# YokE-like PH domain minibinder: variant notes

Target (YokE-like PH domain-containing protein, Candidatus Firestonebacteria): MLKIEKTNAASEKFNEIHFINLDLITRVKFTLDKIEFITGGSEGSTFTKKELGDQQFEDIKQQLTK

Starting minibinder, 92 residues: MMRAALRFARRHEDEARRDGLRVLEIDVKARRTRKGLLLIALILTVRDKRGRVFQRVLVWREGLAEPYRAVARSAREAKRLAREFERELEAQ

In silico complex, binder last:
């Protein structure tokens, strides 16, 4: 289970916690500023670097690819 | 099965970097064949030192010593080649 914390840029406070179950994910796409998790039903969750902050974005990418 | 696919993606991302390529996008998919074998399809979008952008296509099935490989000039071509490799490996 991967934990992702979204921060509301306007408030600078943490607003949402998301849990991604990689067992349900069939496709992952990384770009320079975005991570997409896609289920078998073509639905997915997209997290941008802006939403995650640079540090968390890079940490998640590293954790996923290690 | 996605964890194995992500490790496969990392290995080939590292390989591309060792070859002097900048990796712009990683697109990895995992599923099982009709016989229950793990099948991983990876498309890397990369840029070379001259600034040319292209795709490396790598498709691996559980039991193969080496993945099937191709180079594509567009995302559409890369997806077509990956589907062809998947069909060939499923038929085995």

## The site

The binder covers a target strand running from Thr26 to Phe30, plus nearby residues on helices and loops. The patch is mixed: Leu22, Val28, Phe30 and Leu64 are greasy, while Arg27, Lys29, Lys61 and Lys66 are positively charged.

Binder strand 1 pairs with the target strand through backbone hydrogen bonds, Ile26 to Phe30, Val28 to Val28 and Ala30 to Thr26 (binder residue first). Helix 1 lies alongside, with Met2 and Leu6 against the greasy residues. Helix 2 comes near only at Lys79, close to the target's Arg27.

Every structure and every gain, loss or tie below is a computer estimate; nothing here has been measured. Each variant is compared with the baseline, the best design so far.

## E25D/D27W/V28A

All three edits fall on binder strand 1. Glu25 forms a salt bridge with the target's Lys29 and touches Thr31, Asp27 forms one with Arg27, and Val28 sits against the target's Val28. The variant underperforms in silico by a wide margin, and the baseline stays. The model settles on no reliable placement, so new contacts cannot be read. One likely factor is that Trp27 has no charge to offer Arg27.

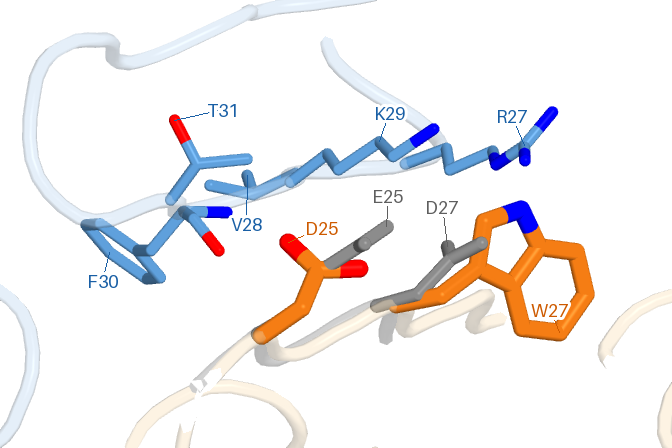
E25D/D27W laid onto the earlier design's pose, with old side chains gray, new ones orange and the target's Arg27, Val28, Lys29, Phe30 and Thr31 blue. Only one of the repeated predictions is pictured each time, with dashes for its possible hydrogen bonds; some don't hold up in repeat predictions, and the text doesn't count them.

## M2V/K79W

Met2, on helix 1, lies against the target's Ile25, Thr26, Arg27 and Val28. Lys79, on helix 2, places a positive charge near the positive Arg27. The variant scores level with the baseline, which is kept. Val2 reaches only Leu22 and Ile25, Trp79 just grazes Arg27, and the binder's Arg3 loses Leu22. The shorter Val2 may cost contact while the loss of like charges at position 79 compensates.

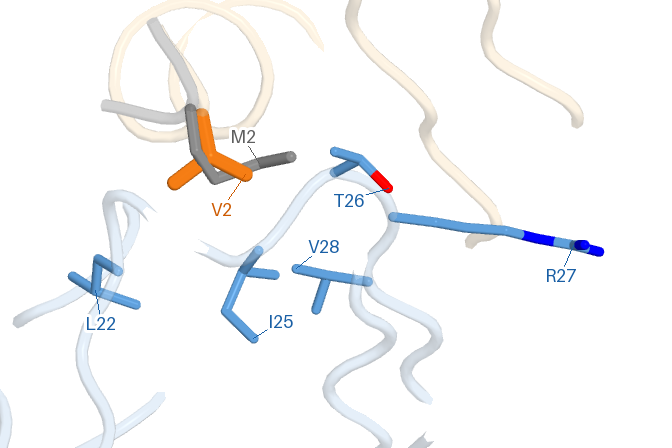
M2V beside the target's Leu22, Ile25, Thr26, Arg27 and Val28.

## I26V/A30L

Both residues pair with the target strand through their backbones, and the Ile26 side chain also covers Phe30. In the prediction this variant comes out neither ahead nor behind, so the baseline is unchanged. Both backbone hydrogen bonds persist and Val26 still covers Phe30. Small contacts shift elsewhere: Arg7 gains a hydrogen bond to the backbone of Lys66, while Met2 loses Arg27 and Arg3 loses Leu22. Val is greasy like Ile, which probably explains why position 26 accepts it.

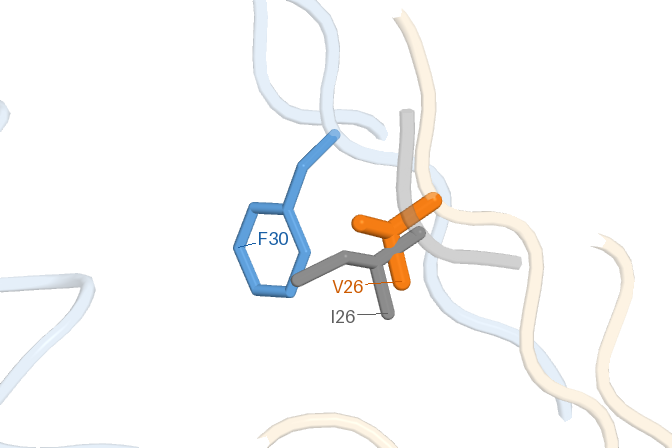
I26V beside the target's Phe30.

## L6V/R17Y

Leu6 is a central helix 1 contact, touching the target's Val28, Phe30 and Leu64. Arg17, farther along the helix, sits near Lys61, a pairing of like charges. The modelled interface deteriorates, and neither edit is kept. No trustworthy placement emerges. Removing the charge at position 17 would not obviously hurt, so the smaller Val6, which can fill less of the greasy pocket, is the likelier problem, though the two edits are not separated.

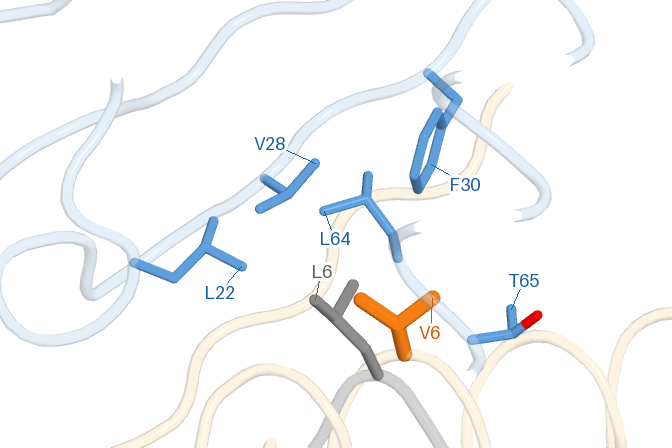
L6V beside the target's Leu22, Val28, Phe30, Leu64 and Thr65.

## E13M/E25F

Glu13, on helix 1, lies at the edge of contact with the target's Lys61. Glu25, on strand 1, holds a salt bridge with Lys29 and also touches Thr31. The variant scores far below the baseline, which remains in place. The binding pose is too uncertain to show what Met13 and Phe25 do. Each edit takes a negative charge away from a lysine, a plausible shared cause.

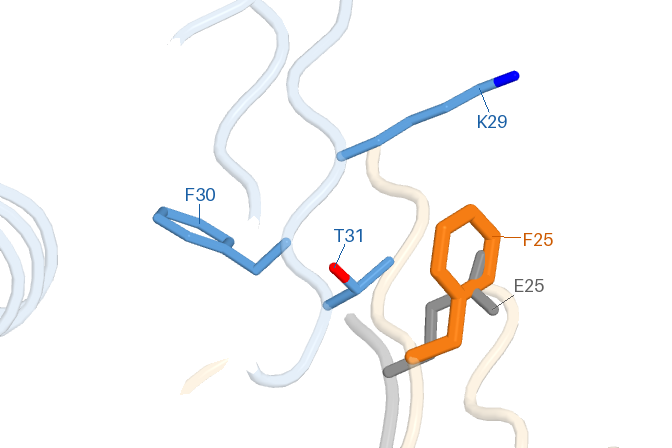
E25F beside the target's Lys29, Phe30 and Thr31.

## M2L/D27E

Met2 again covers Ile25 through Val28 of the target, and Asp27 pairs with Arg27 while touching Lys29. Both replacements look mild: Leu is still greasy and Glu still negative. Even so, the variant is computed to be unfavorable, plainly though not drastically, and the baseline holds. With no dependable pose, the contacts do not say which edit matters.

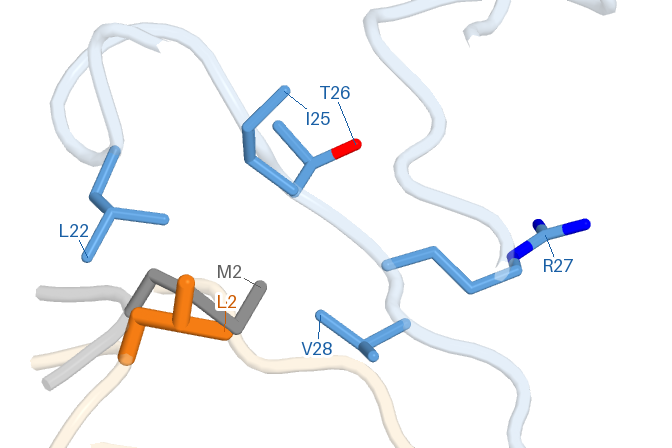
M2L beside the target's Leu22, Ile25, Thr26, Arg27 and Val28.

## I26V/K35R

Position 26 receives valine again, this time with an edit at Lys35, a loop residue with no steady target contact. The result is a tie in the prediction, and the baseline carries on. Val26 keeps both its backbone hydrogen bond to Phe30 and its side-chain contact there, while Arg35 still touches nothing. Leu6 loses Phe30 and Glu25 loses its packing against Lys29, without a visible penalty overall. As before, a greasy side chain over Phe30 seems to be enough.

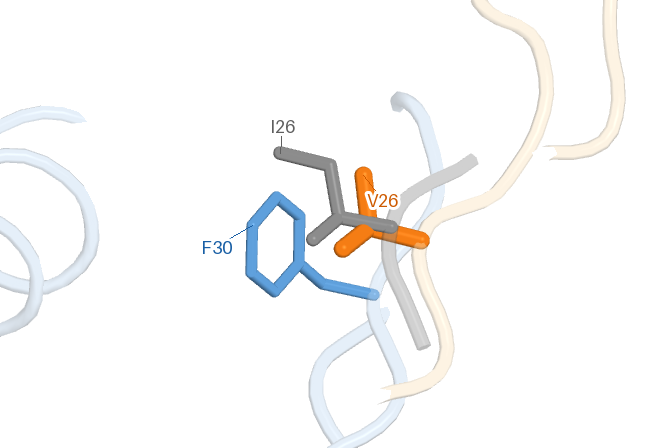
I26V beside the target's Phe30.

## L24K/I26Y/K29L

These edits alternate with untouched residues along strand 1. Leu24 grazes the target's Phe30, Thr31 and Leu32; Ile26 covers Phe30; Lys29 lies along Arg27. The variant neither outperforms nor underperforms the baseline, which stays. Lys24 grazes the same three residues, Tyr26 retains the backbone hydrogen bond and the cover over Phe30, and Leu29 has only light contact with Thr26 and Arg27. Glu25 loses its salt bridge with Lys29. Tyr's aromatic ring can plausibly stand in for Ile against Phe30.

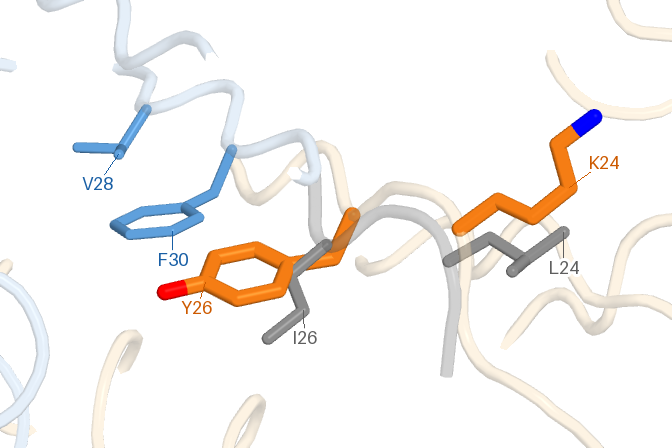
I26Y and L24K beside the target's Val28 and Phe30.

## R22E/K79E

Arg22 opens strand 1 and has no steady target contact. Lys79, on helix 2, still sits near the like-charged Arg27. Each edit swaps a positive side chain for a negative one. The variant comes out ahead in the prediction, and both edits join the baseline. Glu79 only grazes Arg27, and Glu22 touches nothing. Replacing repulsion with attraction near Arg27 is a reasonable explanation, but the effect of R22E is not isolated.

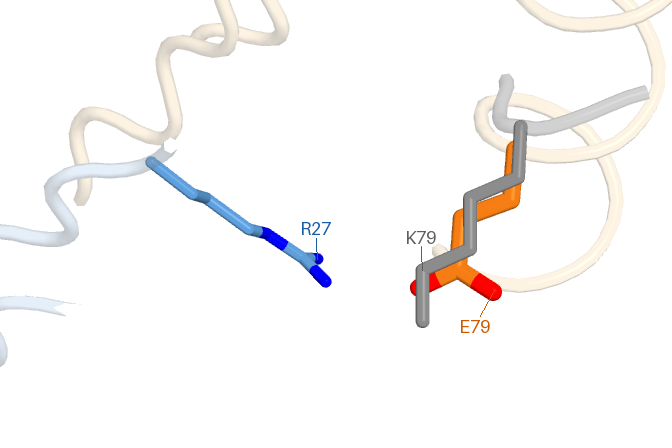
K79E beside the target's Arg27.

## M2L/I26M/D27T

Three contact residues change together: Met2 over Ile25 to Val28, Ile26 over Phe30, and Asp27 in its salt bridge with Arg27. The modelled interface deteriorates severely, and the baseline is retained. No pose is firm enough to interpret. Thr27 carries no charge, so losing the partner for Arg27 probably contributes.

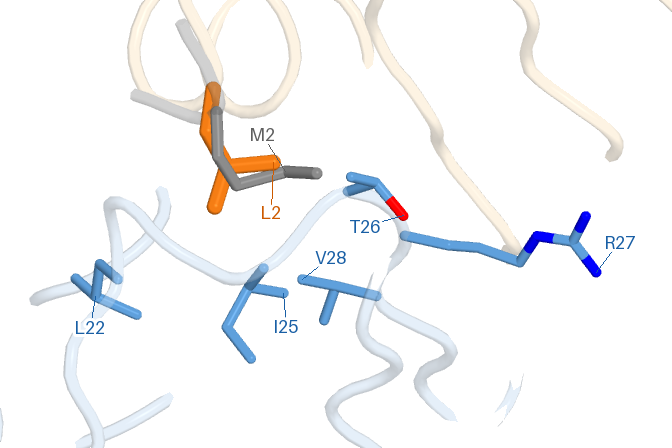
M2L beside the target's Leu22, Ile25, Thr26, Arg27 and Val28.

## M2F/R10N/E79G

Met2 keeps its usual contacts. Arg10, on helix 1, now makes a hydrogen bond to the backbone of the target's Thr65 and rests against that residue. Glu79 grazes Arg27. This variant is computed to be strongly unfavorable, and none of its edits is adopted. The model is unsure where the binder sits. Phe is bulkier and stiffer than Met, so a poor fit at position 2 is possible, but three edits share the loss.

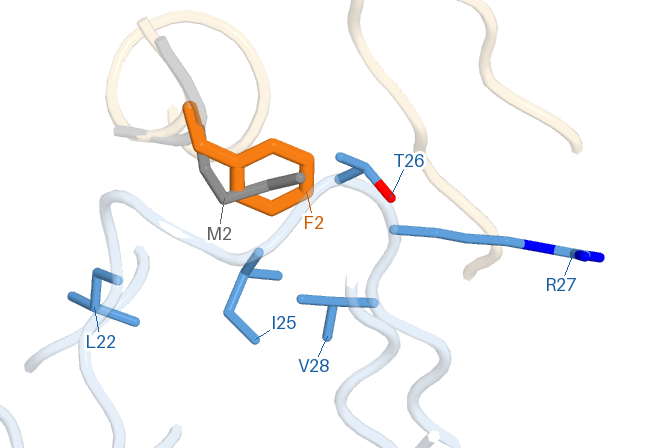
M2F beside the target's Leu22, Ile25, Thr26, Arg27 and Val28.

## L37R/R50N

Leu37 is on strand 2 and Arg50 in a loop; neither has a steady contact with the target. The variant scores on a par with the baseline, which does not change. Arg37 and Asn50 also stay clear of the target. Edits this far from the interface probably have little direct influence on it.

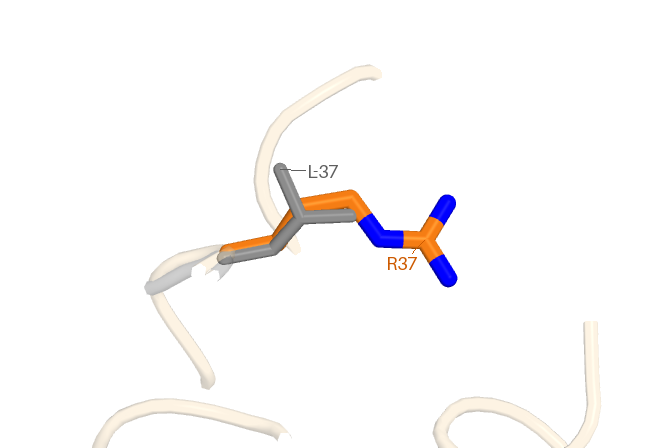
L37R, with no target residue close enough to be drawn.

## M2N/D27W

Here the greasy Met2, spread over Ile25 to Val28, becomes a small polar residue, and Asp27, the partner of Arg27, becomes a large aromatic one. The variant falls far behind in the prediction, so the baseline stands. Its pose is unreliable. Trp27 again leaves Arg27 without its negative partner, a likely part of the loss, though Asn2 may share the blame.

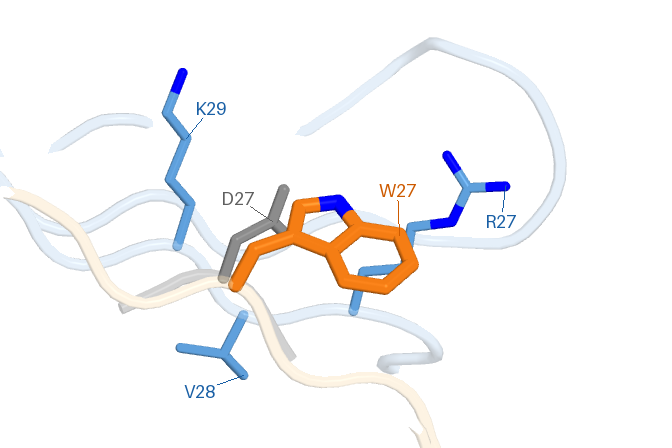
D27W beside the target's Arg27, Val28 and Lys29.

## L6I/R7L/K29E

Leu6 touches Val28, Phe30 and Leu64; Arg7, its helix neighbor, grazes Thr65 and Lys66; Lys29, on strand 1, lies along Arg27. The variant underperforms in silico by a large margin, and all three edits are dropped. No clear placement is available. A negative Glu29 near Arg27 might have been expected to help, and Ile6 is as greasy as Leu, so simple chemistry does not explain the result.

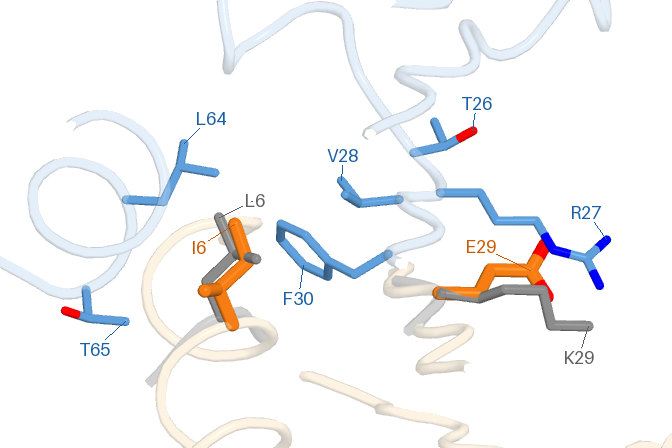
L6I and K29E beside the target's Thr26, Arg27, Val28, Phe30, Leu64 and Thr65.

## R10Y/V28I

Arg10 holds its hydrogen bond to the backbone of Thr65, and the binder's Val28 pairs with and rests against the target's Val28. The variant scores below the baseline, which is kept. Ile28 preserves both of its contacts. Tyr10 still lies against Thr65 but loses the hydrogen bond. That is the one visible change, and it is not enough to establish a cause.

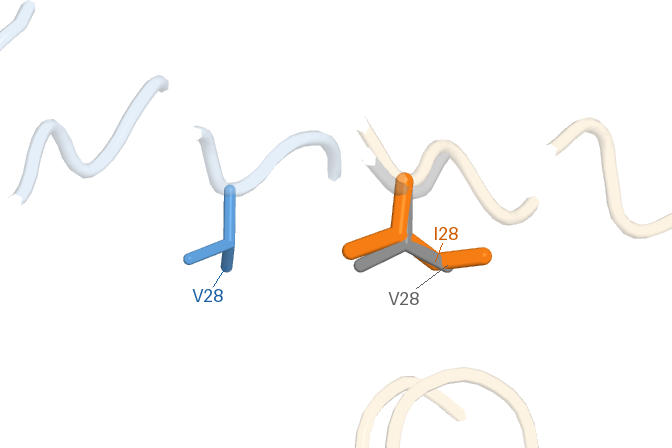
V28I beside the target's Val28.

## R7K/D27E

Arg7 grazes Thr65 and Lys66, while Asp27 pairs with Arg27 and touches Lys29. Both edits preserve charge. The variant nonetheless comes out behind in the prediction, and the baseline remains. Lys7 reaches only Lys66. Glu27 keeps the salt bridge and even gains packing against Arg27, but the neighboring Val28 loses its side-chain contact with the target's Val28. The longer Glu may disturb the strand, so charge alone seems insufficient at position 27.

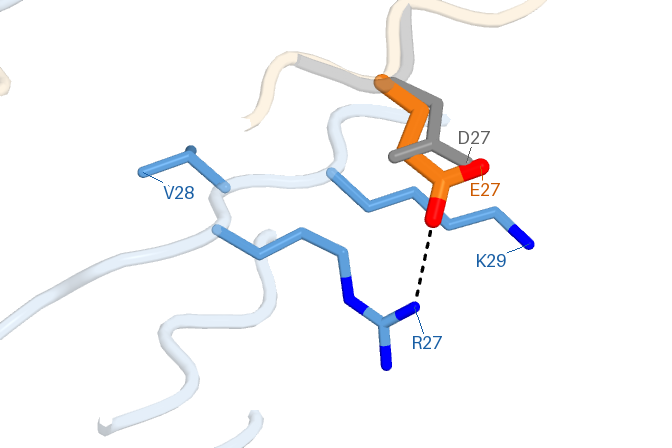
D27E beside the target's Arg27, Val28 and Lys29.

## L24Y/Q55R/F85W

Leu24, on strand 1, only grazes Phe30, Thr31 and Leu32. Gln55, on strand 3, and Phe85, on helix 2, have no steady target contact. The modelled interface improves, and all three edits enter the baseline. Tyr24 now rests firmly against Leu32, while Arg55 and Trp85 remain away from the target. The larger aromatic side chain at position 24 is the most visible reason, though the other two edits may contribute.

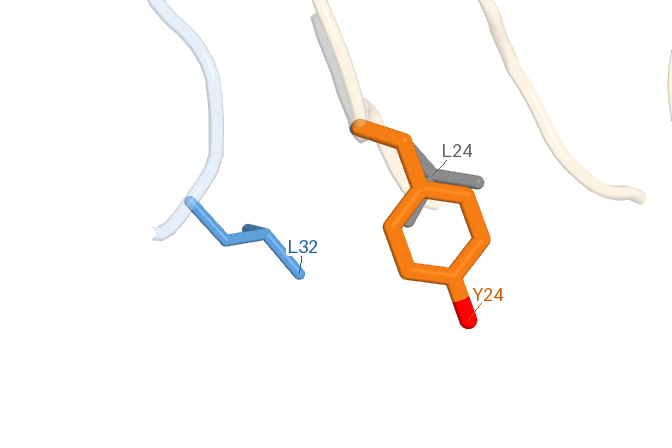
L24Y beside the target's Leu32.

## R10G/L58H

Arg10 hydrogen-bonds to Thr65 and rests against it; Leu58, on strand 3, is away from the target. The variant outperforms the baseline in silico by a wide margin, and both edits are carried forward. Gly10 merely grazes Thr65, and His58 makes no target contact. The interface has therefore lost contacts here, which do not explain the gain. Nor is it known which edit drives it.

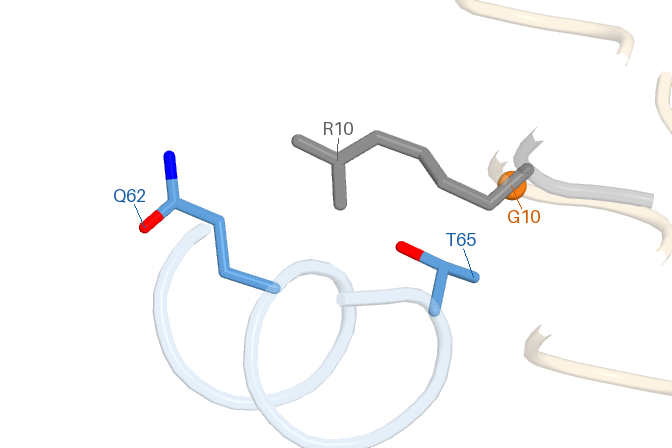
R10G beside the target's Gln62 and Thr65.

## M2F/L6V

Both greasy helix 1 anchors change: Met2, over Ile25 to Val28, and Leu6, over Val28, Phe30 and Leu64. The variant is computed to be highly unfavorable, and the baseline is left as it was. Phe2 reaches Leu22, Ile25, Val28 and Phe37 but gives up Thr26 and Arg27. Val6 keeps only Leu64. The smaller Val6 probably leaves Val28 and Phe30 poorly covered.

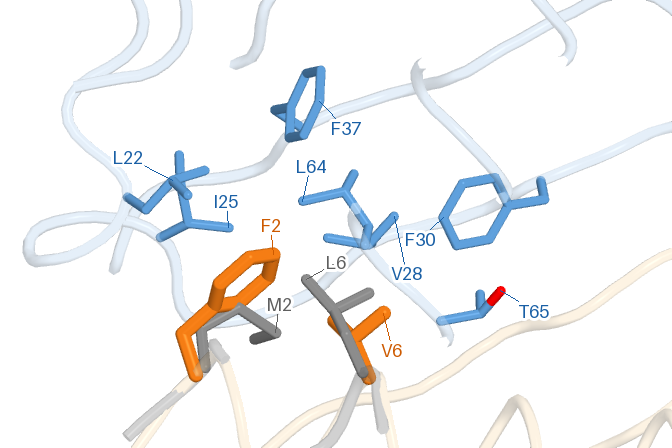
M2F and L6V beside the target's Leu22, Ile25, Val28, Phe30, Phe37, Leu64 and Thr65.

## The final design

The best design carries R10G, R22E, L24Y, Q55R, L58H, K79E and F85W, and is predicted to be far better than the start: MMRAALRFAGRHEDEARRDGLEVYEIDVKARRTRKGLLLIALILTVRDKRGRVFRRVHVWREGLAEPYRAVARSAREAERLAREWERELEAQ

Its modelled interface is confident. The strand pairing and greasy anchors remain, and Glu13 and Asp14 now form salt bridges with the target's Lys61 and Lys66.

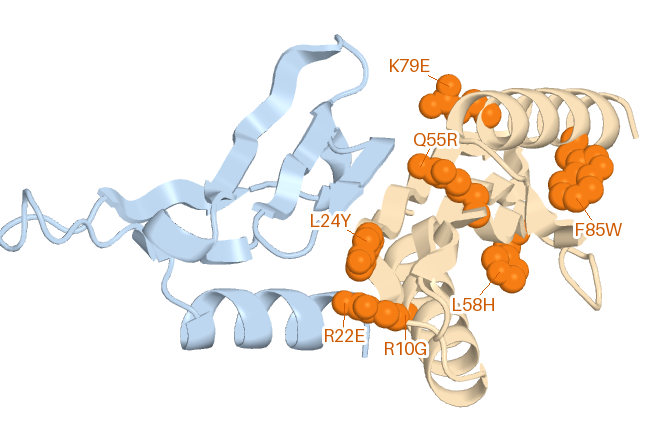
The whole final complex, with the target pale blue, the binder pale orange and the side chains that differ from the start as orange spheres.

## What this target wants from a binder

The predictions favor a strand that pairs with Thr26 to Phe30 of the target, flanked by a helix with greasy anchors. At position 6, Leu is the best choice seen; Val and Ile appear only in losing variants, always with other edits. Met suits position 2. Val is tolerated there, while Leu, Phe and Asn occur only in losing combinations.

Acids suit the basic patch. Glu25 faces Lys29, and Asp27 faces Arg27; every variant that changes either one loses, even when the charge is kept, although none tests the position alone. Near Arg27, Glu79 looks better than Lys79, with R22E as a possible contributor.

Position 26 needs a greasy or aromatic cover for Phe30: Val and Tyr both hold level with Ile. At position 24, Tyr is favored for its contact with Leu32. Position 10 does not appear to need Arg, but the benefit of Gly there remains tied to L58H.

What to avoid is trimming the greasy anchors, removing acids that face Arg27 or Lys29, and assuming that a similar side chain will fit equally well.